A protein surface that mixes long, positively charged side chains with exposed hydrophobic ones poses an awkward chemical problem. A binder has to cover the greasy patches without stranding the charges beside them, and every salt bridge it offers must compete with water. The site explored here, on a TNase-like domain-containing protein from Pseudomonadota, was such a surface.

The target sequence, possibly one domain of the full protein: MRKILATLLLFLASWCQAEIIHGVVIAVVDGDTITVLDAAHVQHRIRLAGIDAPEKRQAYGQRSKQSLSELVFNHAVEVHTYKRDRYGREIGKVLHNGQDVNLEQIRRGMAWFYRQYERELTKEDRMLYDASEASARLDRVGLWRDELPAPPWEFRHLKQ

The starting design, a 90-residue minibinder: DDDRELEVEVTADLTEEQGEEFKAKIKEAAKEIAKEFGYDDDDFAEYSFAFYQNKDGQWVFNAYGDDDDDDAEMAQKILAAALEIAAALQ

In silico complex, binder last:
Amino acid sequence: MRKILATLLLFLASWCQAEIIHGVVIAVVDGDTITVLDAAHVQHRIRLAGIDAPEKRQAYGQRSKQSLSELVFNHAVEVHTYKRDRYGREIGKVLHNGQDVNLEQIRRGMAWFYRQYERELTKEDRMLYDASEASARLDRVGLWRDELPAPPWEFRHLKQ
Amino acid sequence: DDDRELEVEVTADLTEEQGEEFKAKIKEAAKEIAKEFGYDDDDFAEYSFAFYQNKDGQWVFNAYGDDDDDDAEMAQKILAAALEIAAALQ
Repeated sequence: MRKILATLLLFLASWCQAEIIHGVVIAVVDGDTITVLDAAHVQHRIRLAGIDAPEKRQAYGQRSKQSLSELVFNHAVEVHTYKRDRYGREIGKVLHNGQDVNLEQIRRGMAWFYRQYERELTKEDRMLYDASEASARLDRVGLWRDELPAPPWEFRHLKQ
Repeated sequence: DDDRELEVEVTADLTEEQGEEFKAKIKEAAKEIAKEFGYDDDDFAEYSFAFYQNKDGQWVFNAYGDDDDDDAEMAQKILAAALEIAAALQ
């Protein structure tokens, strides 16, 4: 019975243990995707968890990319990874100087809170992301200057 | 995200001086090619492409992003230019 419990704890620890990637941001792909180079000279493609930035050809797409570059390009970051997607991207929360970069993209009106995937976030982060998006909407910051901004997931659907 | 991903990569054995030239020449070539496809200087800044040395000391150019019809031809031209630059530098 005690050996079974120890095996279960190892499985849960493996499942629940977030990988922390430390590295320098060497490229910004778009407003929610970056490339990080670690000390072992391995590159990691990072998808910012819980947000969805405007698409490249969507209004604010290039501004969202520029905003993320201002926050992190050439800086050391911590990435608290959740999972890996089918393209090999790490899904994670990016920290710079202890600040949540994913949240800052929302605060600046440069990304949406991606509610479809909110289960990837802690309850605390869901509350923060929701409140920060609501504040950005109210204050008409960034993409919220548009009267009827289309979400990126709807924009991608319309391109189909 | 269910969109296809596009990745272009060139790895070359270069000296430090050649590597800095590799970086500078590819940045310039990529900007000129991007202008042909309707991008301006604000759309293609230095943060758009990865330049680094891997664990074996080789210089790497990497560009990663969404694959769409308009960008595939541009990416192919950037790849060809990067390969020519690497070959010229050895």

All structures were predicted, and every verdict on binding was computed from their interfaces rather than measured. A script chose the substitutions and made each mutant from the baseline, meaning the best design so far. Substituted residues always belong to the binder.

The first mutant combined E46→R and D66→E and ranked far worse than the start. In a binder loop, E46 had rested against target F73, while D66, on the third strand, had sat near the like charges of target D30 and E55. Glutamate would preserve that repulsion, but the mutant could not be placed reliably on the target, so neither change could be singled out.

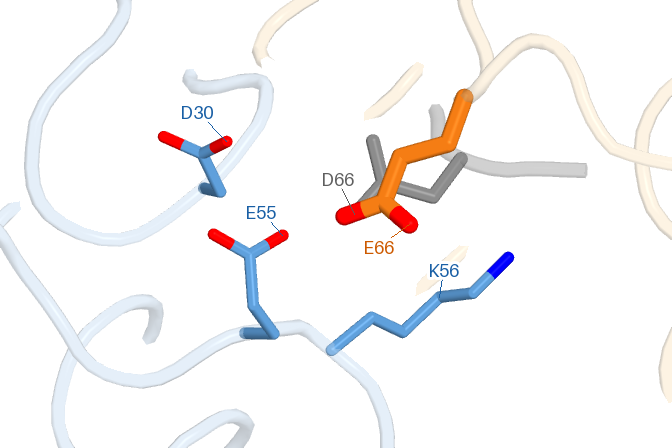
D66→E, with the old side chain in gray, the new one in orange, and target D30, E55 and K56 in blue. Dashes in these pictures mark polar contacts in a single prediction; the description keeps to bonds found in a majority of the models.

D2→W with K55→Y was predicted to impair binding severely. The binder's D2 had formed a salt bridge with target R86 and a backbone hydrogen bond to Y87, whereas its K55 had only grazed target A40 and H41. Tryptophan cannot make that salt bridge, though with no trustworthy model of the complex, this remained just one possible cause.

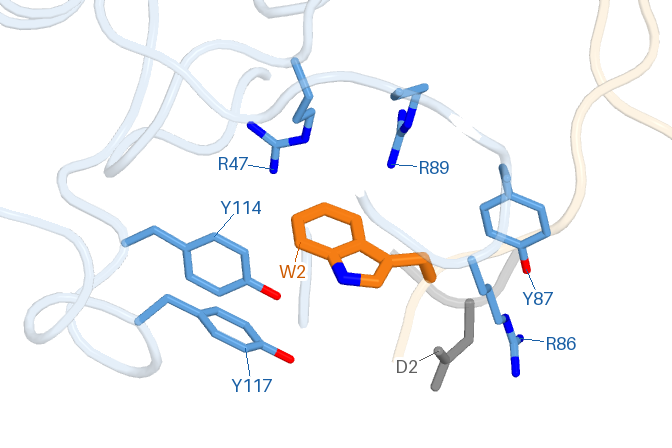
D2→W, overlaid on the earlier design's pose, near target R86, Y87 and R89.

Y64→N, on its own, gave a far poorer predicted binder. The tyrosine, on the third strand, had lain against target V29 and R45, and the shorter asparagine hardly reached them or target K56. A polar amide may have been a poor match for the valine and the arginine's hydrocarbon stem.

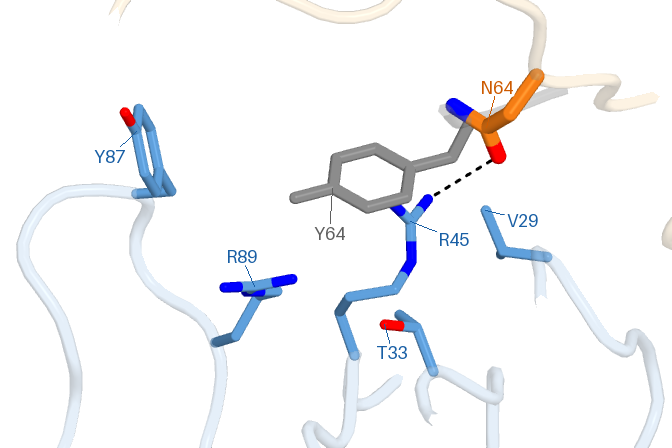
Y64→N among target V29, T33, R45, Y87 and R89.

D43→F was predicted to be advantageous. In this loop, aspartate had touched target Q62, and phenylalanine kept that contact while also reaching target K56. Lysine and glutamine have polar tips but carry them on methylene groups, which a ring can plausibly cover better than a small acid. Elsewhere, binder Y52 gained a hydrogen bond to target Q43. The mutant became the baseline, carrying F43 forward.

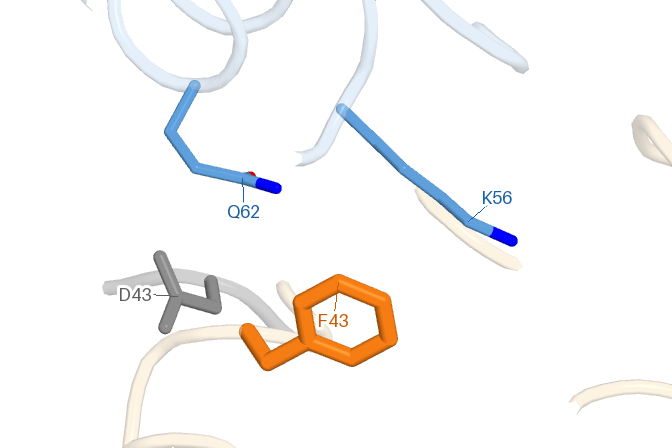
D43→F beside target K56 and Q62.

Against this baseline, E9→D plus F49→H ranked far worse. On the binder's first strand, E9 had hydrogen-bonded to target Q43, and its loop residue F49 had brushed target I26 and A27. A shorter acid might miss its partner, and histidine might unsettle the loop, but no dependable bound structure emerged to test either idea.

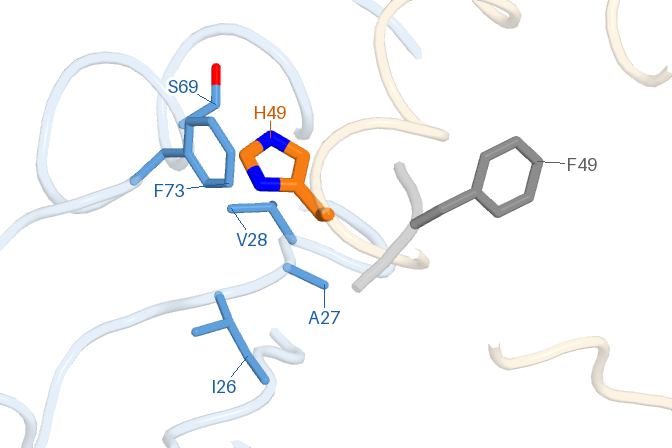
F49→H, superimposed on the earlier design's pose, with target I26, A27, V28, S69 and F73.

The pairing of E5→Q and A50→I was predicted to be very damaging. Binder E5, on the first strand, had leaned on target Y87 and formed a salt bridge with R89; glutamine made only glancing contacts. On the second strand, isoleucine extended alanine's contact with target I26 to A27 and T35. Binder D66 gained a salt bridge to target K56, but binder D3 and Y64 lost their respective contacts with target Y87 and R89. The extra bulk may have shifted the interface, although its effect could not be separated from that of the lost charge.

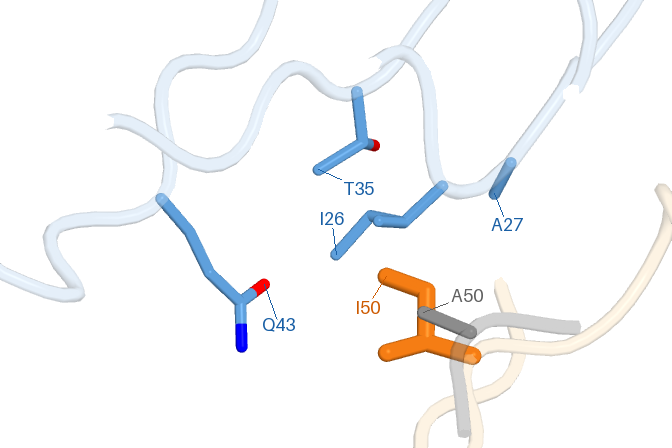
A50→I next to target I26, A27, T35 and Q43.

D3→W together with A50→F also ranked far worse. Binder D3 had made a backbone hydrogen bond to target Y87, and A50 had nestled against target I26. Where the two large rings would sit was unresolved. Both enlargements of position 50 had fared badly, hinting at limited room, but each came with a second substitution.

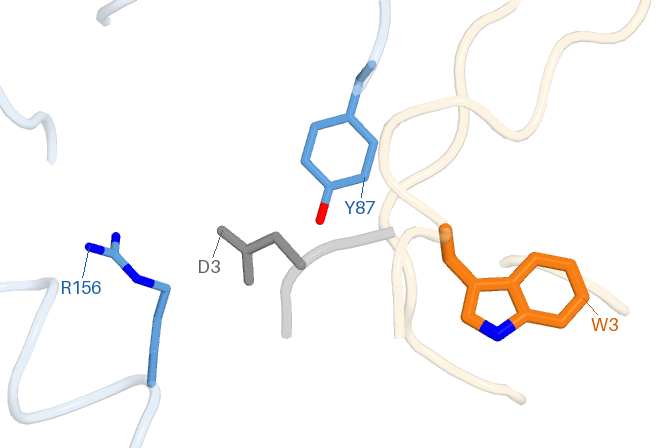
D3→W, laid over the earlier design's pose, near target Y87 and R156.

A mutant bearing Q53→D and D71→A was a much poorer predicted binder. Q53, on the binder's second strand, had made a backbone hydrogen bond to target H41. D71, on its second helix, had formed salt bridges with target K56 and R57, which alanine cannot do. That loss was a reasonable suspect, but the prediction gave no credible binding arrangement in which to check it.

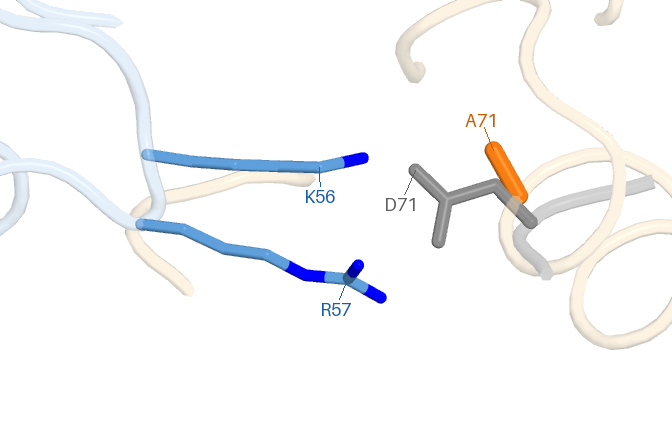
D71→A, overlaid on the earlier design's pose, with target K56 and R57.

D70→E was predicted to be tolerated, leaving the baseline unchanged. Either acid on the second helix formed a salt bridge with target R57, and the longer glutamate also lay along that arginine. With the charge pairing preserved, the added methylene apparently mattered little.

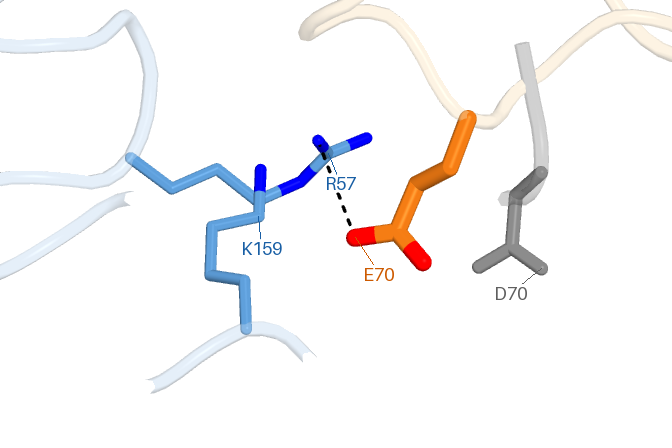
D70→E alongside target R57 and K159.

Y39→F ranked about level with the baseline and was not kept. Removing the hydroxyl from this loop residue erased a hydrogen bond to target R57, while the ring stayed against the arginine. The bond seemed dispensable, perhaps because water could satisfy the arginine equally well.

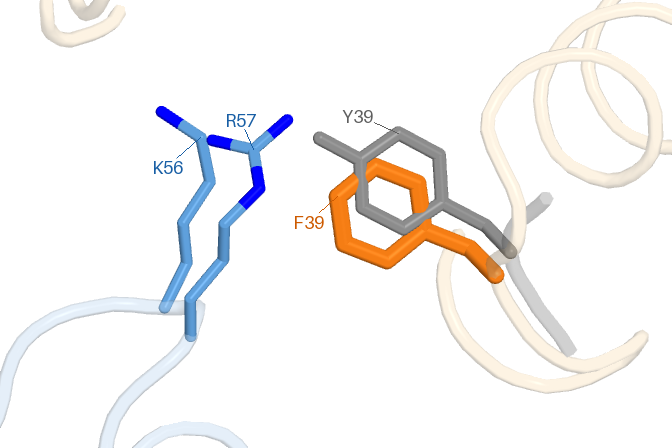
Y39→F facing target K56 and R57.

Y64→S was also predicted to be tolerated, and the baseline stood. Tyrosine had covered target V29, R45 and R89, whereas serine merely skimmed V29. Binder D3 and Y52 lost hydrogen bonds, but binder R4 settled against target Y87 and binder E5 gained a salt bridge to target R45. The ring was therefore not essential, and its loss alone could not explain the asparagine result. The new contacts may have compensated, though why serine alone allowed this was unclear.

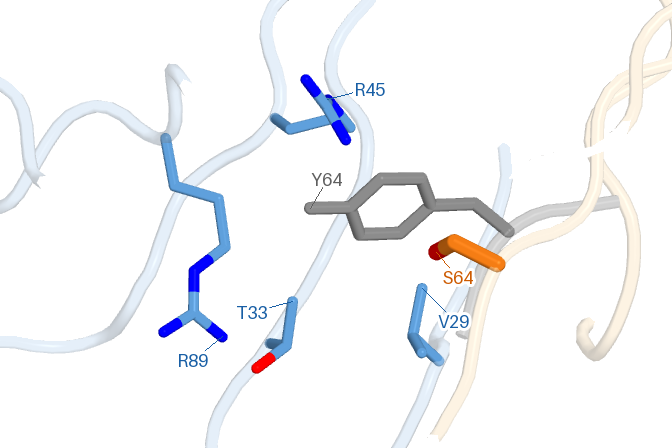
Y64→S with target V29, T33, R45 and R89.

D3→A combined with E5→Y made little difference to predicted binding and was not carried forward. Alanine had no persistent contact in place of the backbone hydrogen bond to target Y87. Tyrosine gave up the salt bridge to target R89, but lay against both Y87 and R89 and hydrogen-bonded to the latter. This looked like an even trade, since an arginine can partner an aromatic ring as well as an acid.

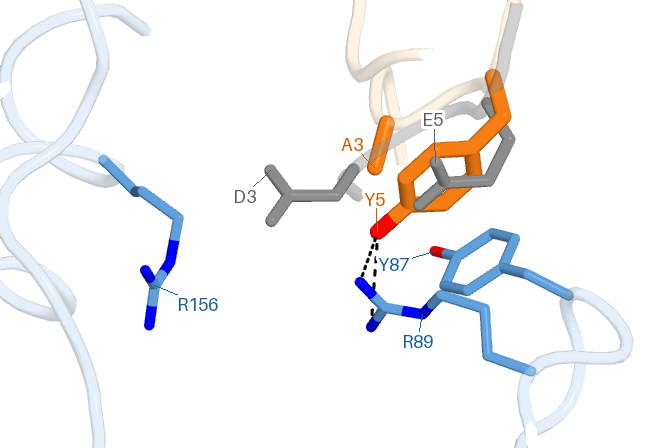
E5→Y and D3→A near target Y87, R89 and R156.

D2→Q with Y64→K was predicted to impair binding greatly. Binder position 2 made only faint contacts before and after. At position 64, lysine retained just one of tyrosine's partners, target R45, and brought a positive charge close to it. Binder E5 also slipped off target Y87, although binder Y47 reached target Q66. Charge repulsion was the likeliest explanation, but the lysine was never tested alone.

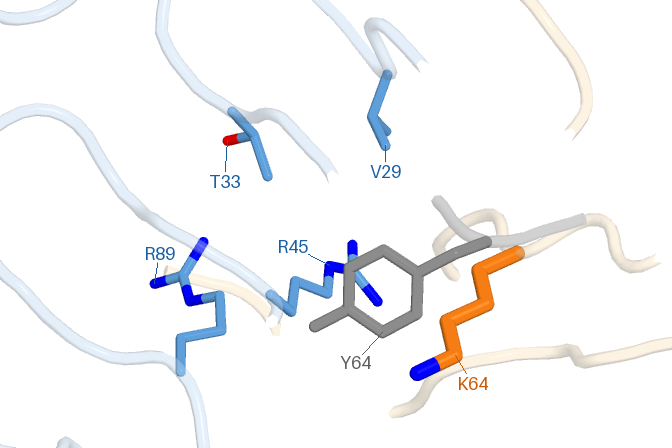
Y64→K amid target V29, T33, R45 and R89.

Y39→F paired with K55→F ranked far worse. Binder F39 met target K56 and R57, and F55 turned a marginal loop contact into closer packing with target A40 and H41. Binder F43 gained a backbone hydrogen bond to target K65, but binder D3, E7 and Y64 lost their respective links to target Y87, R45 and R89. Since Y39→F alone had been neutral, the damage pointed to K55→F or the combination. A snugger fit in one loop may have pulled the binder away elsewhere.

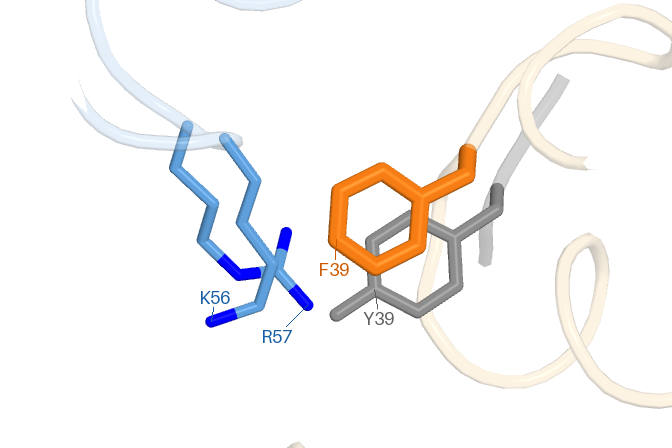
Y39→F shown with target K56 and R57.

E5→I left predicted binding essentially unchanged, so the baseline kept its glutamate. Isoleucine maintained the contact with target Y87 without the salt bridge to R89. Glutamate, tyrosine and isoleucine had all sat against target Y87, while glutamine had not, suggesting that this contact mattered more than the charge.

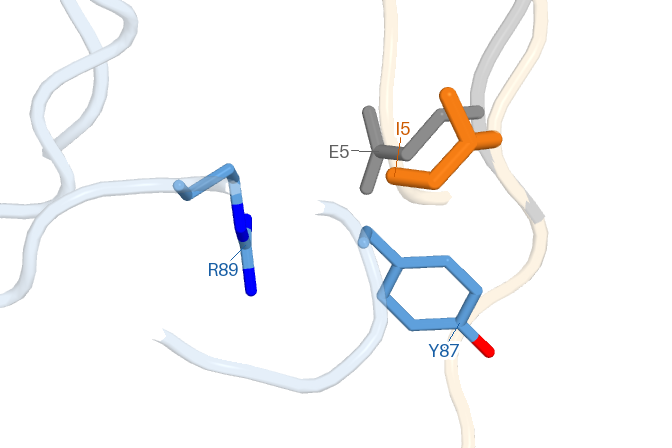
E5→I beside target Y87 and R89.

R4→S plus Y47→R produced a poorer predicted binder. Either residue at position 4 scarcely met target Y87. The loop residue Y47 had spread across target V28, K65, S69 and F73. Arginine kept the backbone-to-backbone hydrogen bond with V28 and the contact with F73, and it hydrogen-bonded to S69, but it no longer packed against V28 or K65. Binder E46 also lost touch with target F73. A positive side chain may have been ill suited to a partly hydrophobic patch bordered by lysine, though R4→S could have contributed.

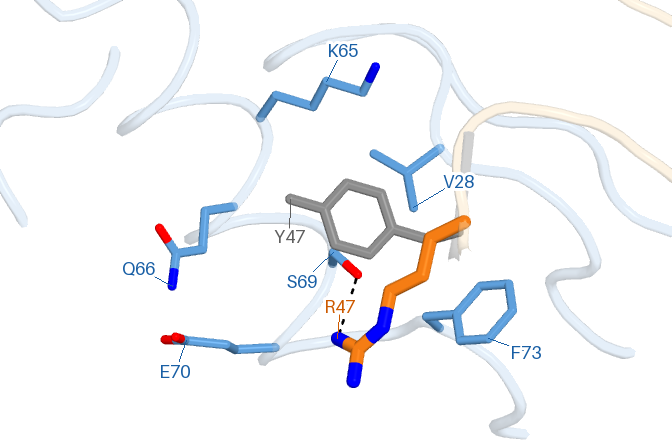
Y47→R among target V28, K65, S69 and F73.

Y39→F together with Y47→I was predicted to improve binding. Isoleucine preserved the main-chain hydrogen bond with target V28 and fitted against K65, S69 and F73, while binder F39 spanned target K56, R57 and Q62. Nearby, binder F43 gained contacts with target K65 and Q66, and binder F37 made a backbone hydrogen bond to target R57, although binder D3, E46 and Y52 each lost an interaction. Because Y39→F alone had changed little, the gain appeared to require isoleucine, whose compact shape may have let the neighboring rings settle in. Both substitutions entered the new baseline.

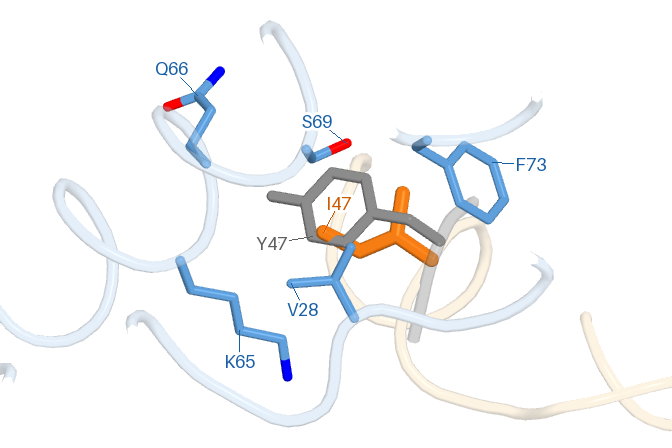
Y47→I with target V28, K65, Q66, S69 and F73.

I47→Y combined with N62→S ranked worse than that baseline. Tyrosine regained its packing against target V28, and binder F43 and E46 returned to target K56 and F73. However, binder F39 lost target Q62, and F43 lost target K65 and Q66, consistent with position 47 influencing how those rings sat. On the third strand, serine gave up asparagine's hydrogen bond to target R45 and only brushed Q43. Restoring tyrosine could have explained the decline by itself, so the cost of N62→S stayed uncertain. Neither was kept.

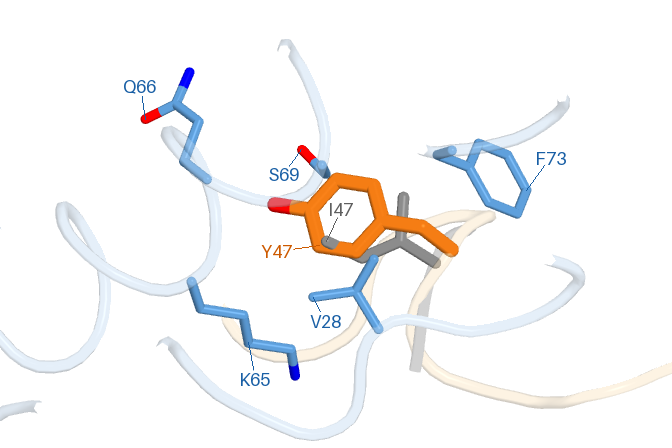
I47→Y near target V28, K65, Q66, S69 and F73.

The best design overall carried Y39→F, D43→F and Y47→I. It ranked far better than the start, and its interface was predicted with confidence.

Its sequence: DDDRELEVEVTADLTEEQGEEFKAKIKEAAKEIAKEFGFDDDFFAEISFAFYQNKDGQWVFNAYGDDDDDDAEMAQKILAAALEIAAALQ

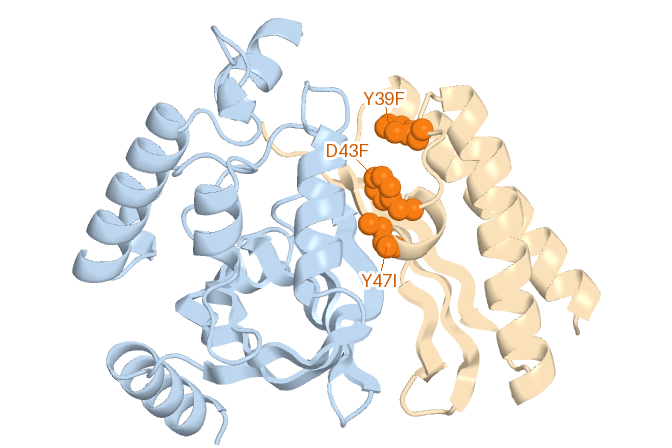
The whole final complex, with the target in pale blue, the binder in pale orange, and the side chains from Y39→F, D43→F and Y47→I as orange spheres.

For this target, the predictions favored a nonpolar binder loop: phenylalanines at 39 and 43 against the stems of target K56, R57, Q62, K65 and Q66, and a compact isoleucine at 47 beside target F73, its backbone bonded to V28. On the second strand, the best design kept a small A50 and an aromatic Y52 over target I26. Around these, binder acids D1, D3, E7 and D71 paired with the target's positive charges, and binder N62 hydrogen-bonded to target R45. Position 5 accepted acidic, aromatic or aliphatic side chains that reached target Y87, and position 64 accepted tyrosine or serine.

The predictions disfavored asparagine at 64. With less certainty, because the substitutions came in pairs, they also argued against positive charge at 47 or 64, bulk at 50, an aromatic ring at 55 and loss of the acid at 71. Added hydrophobic surface was favored only in particular places, and a new local contact always had to be weighed against those lost across the rest of the interface.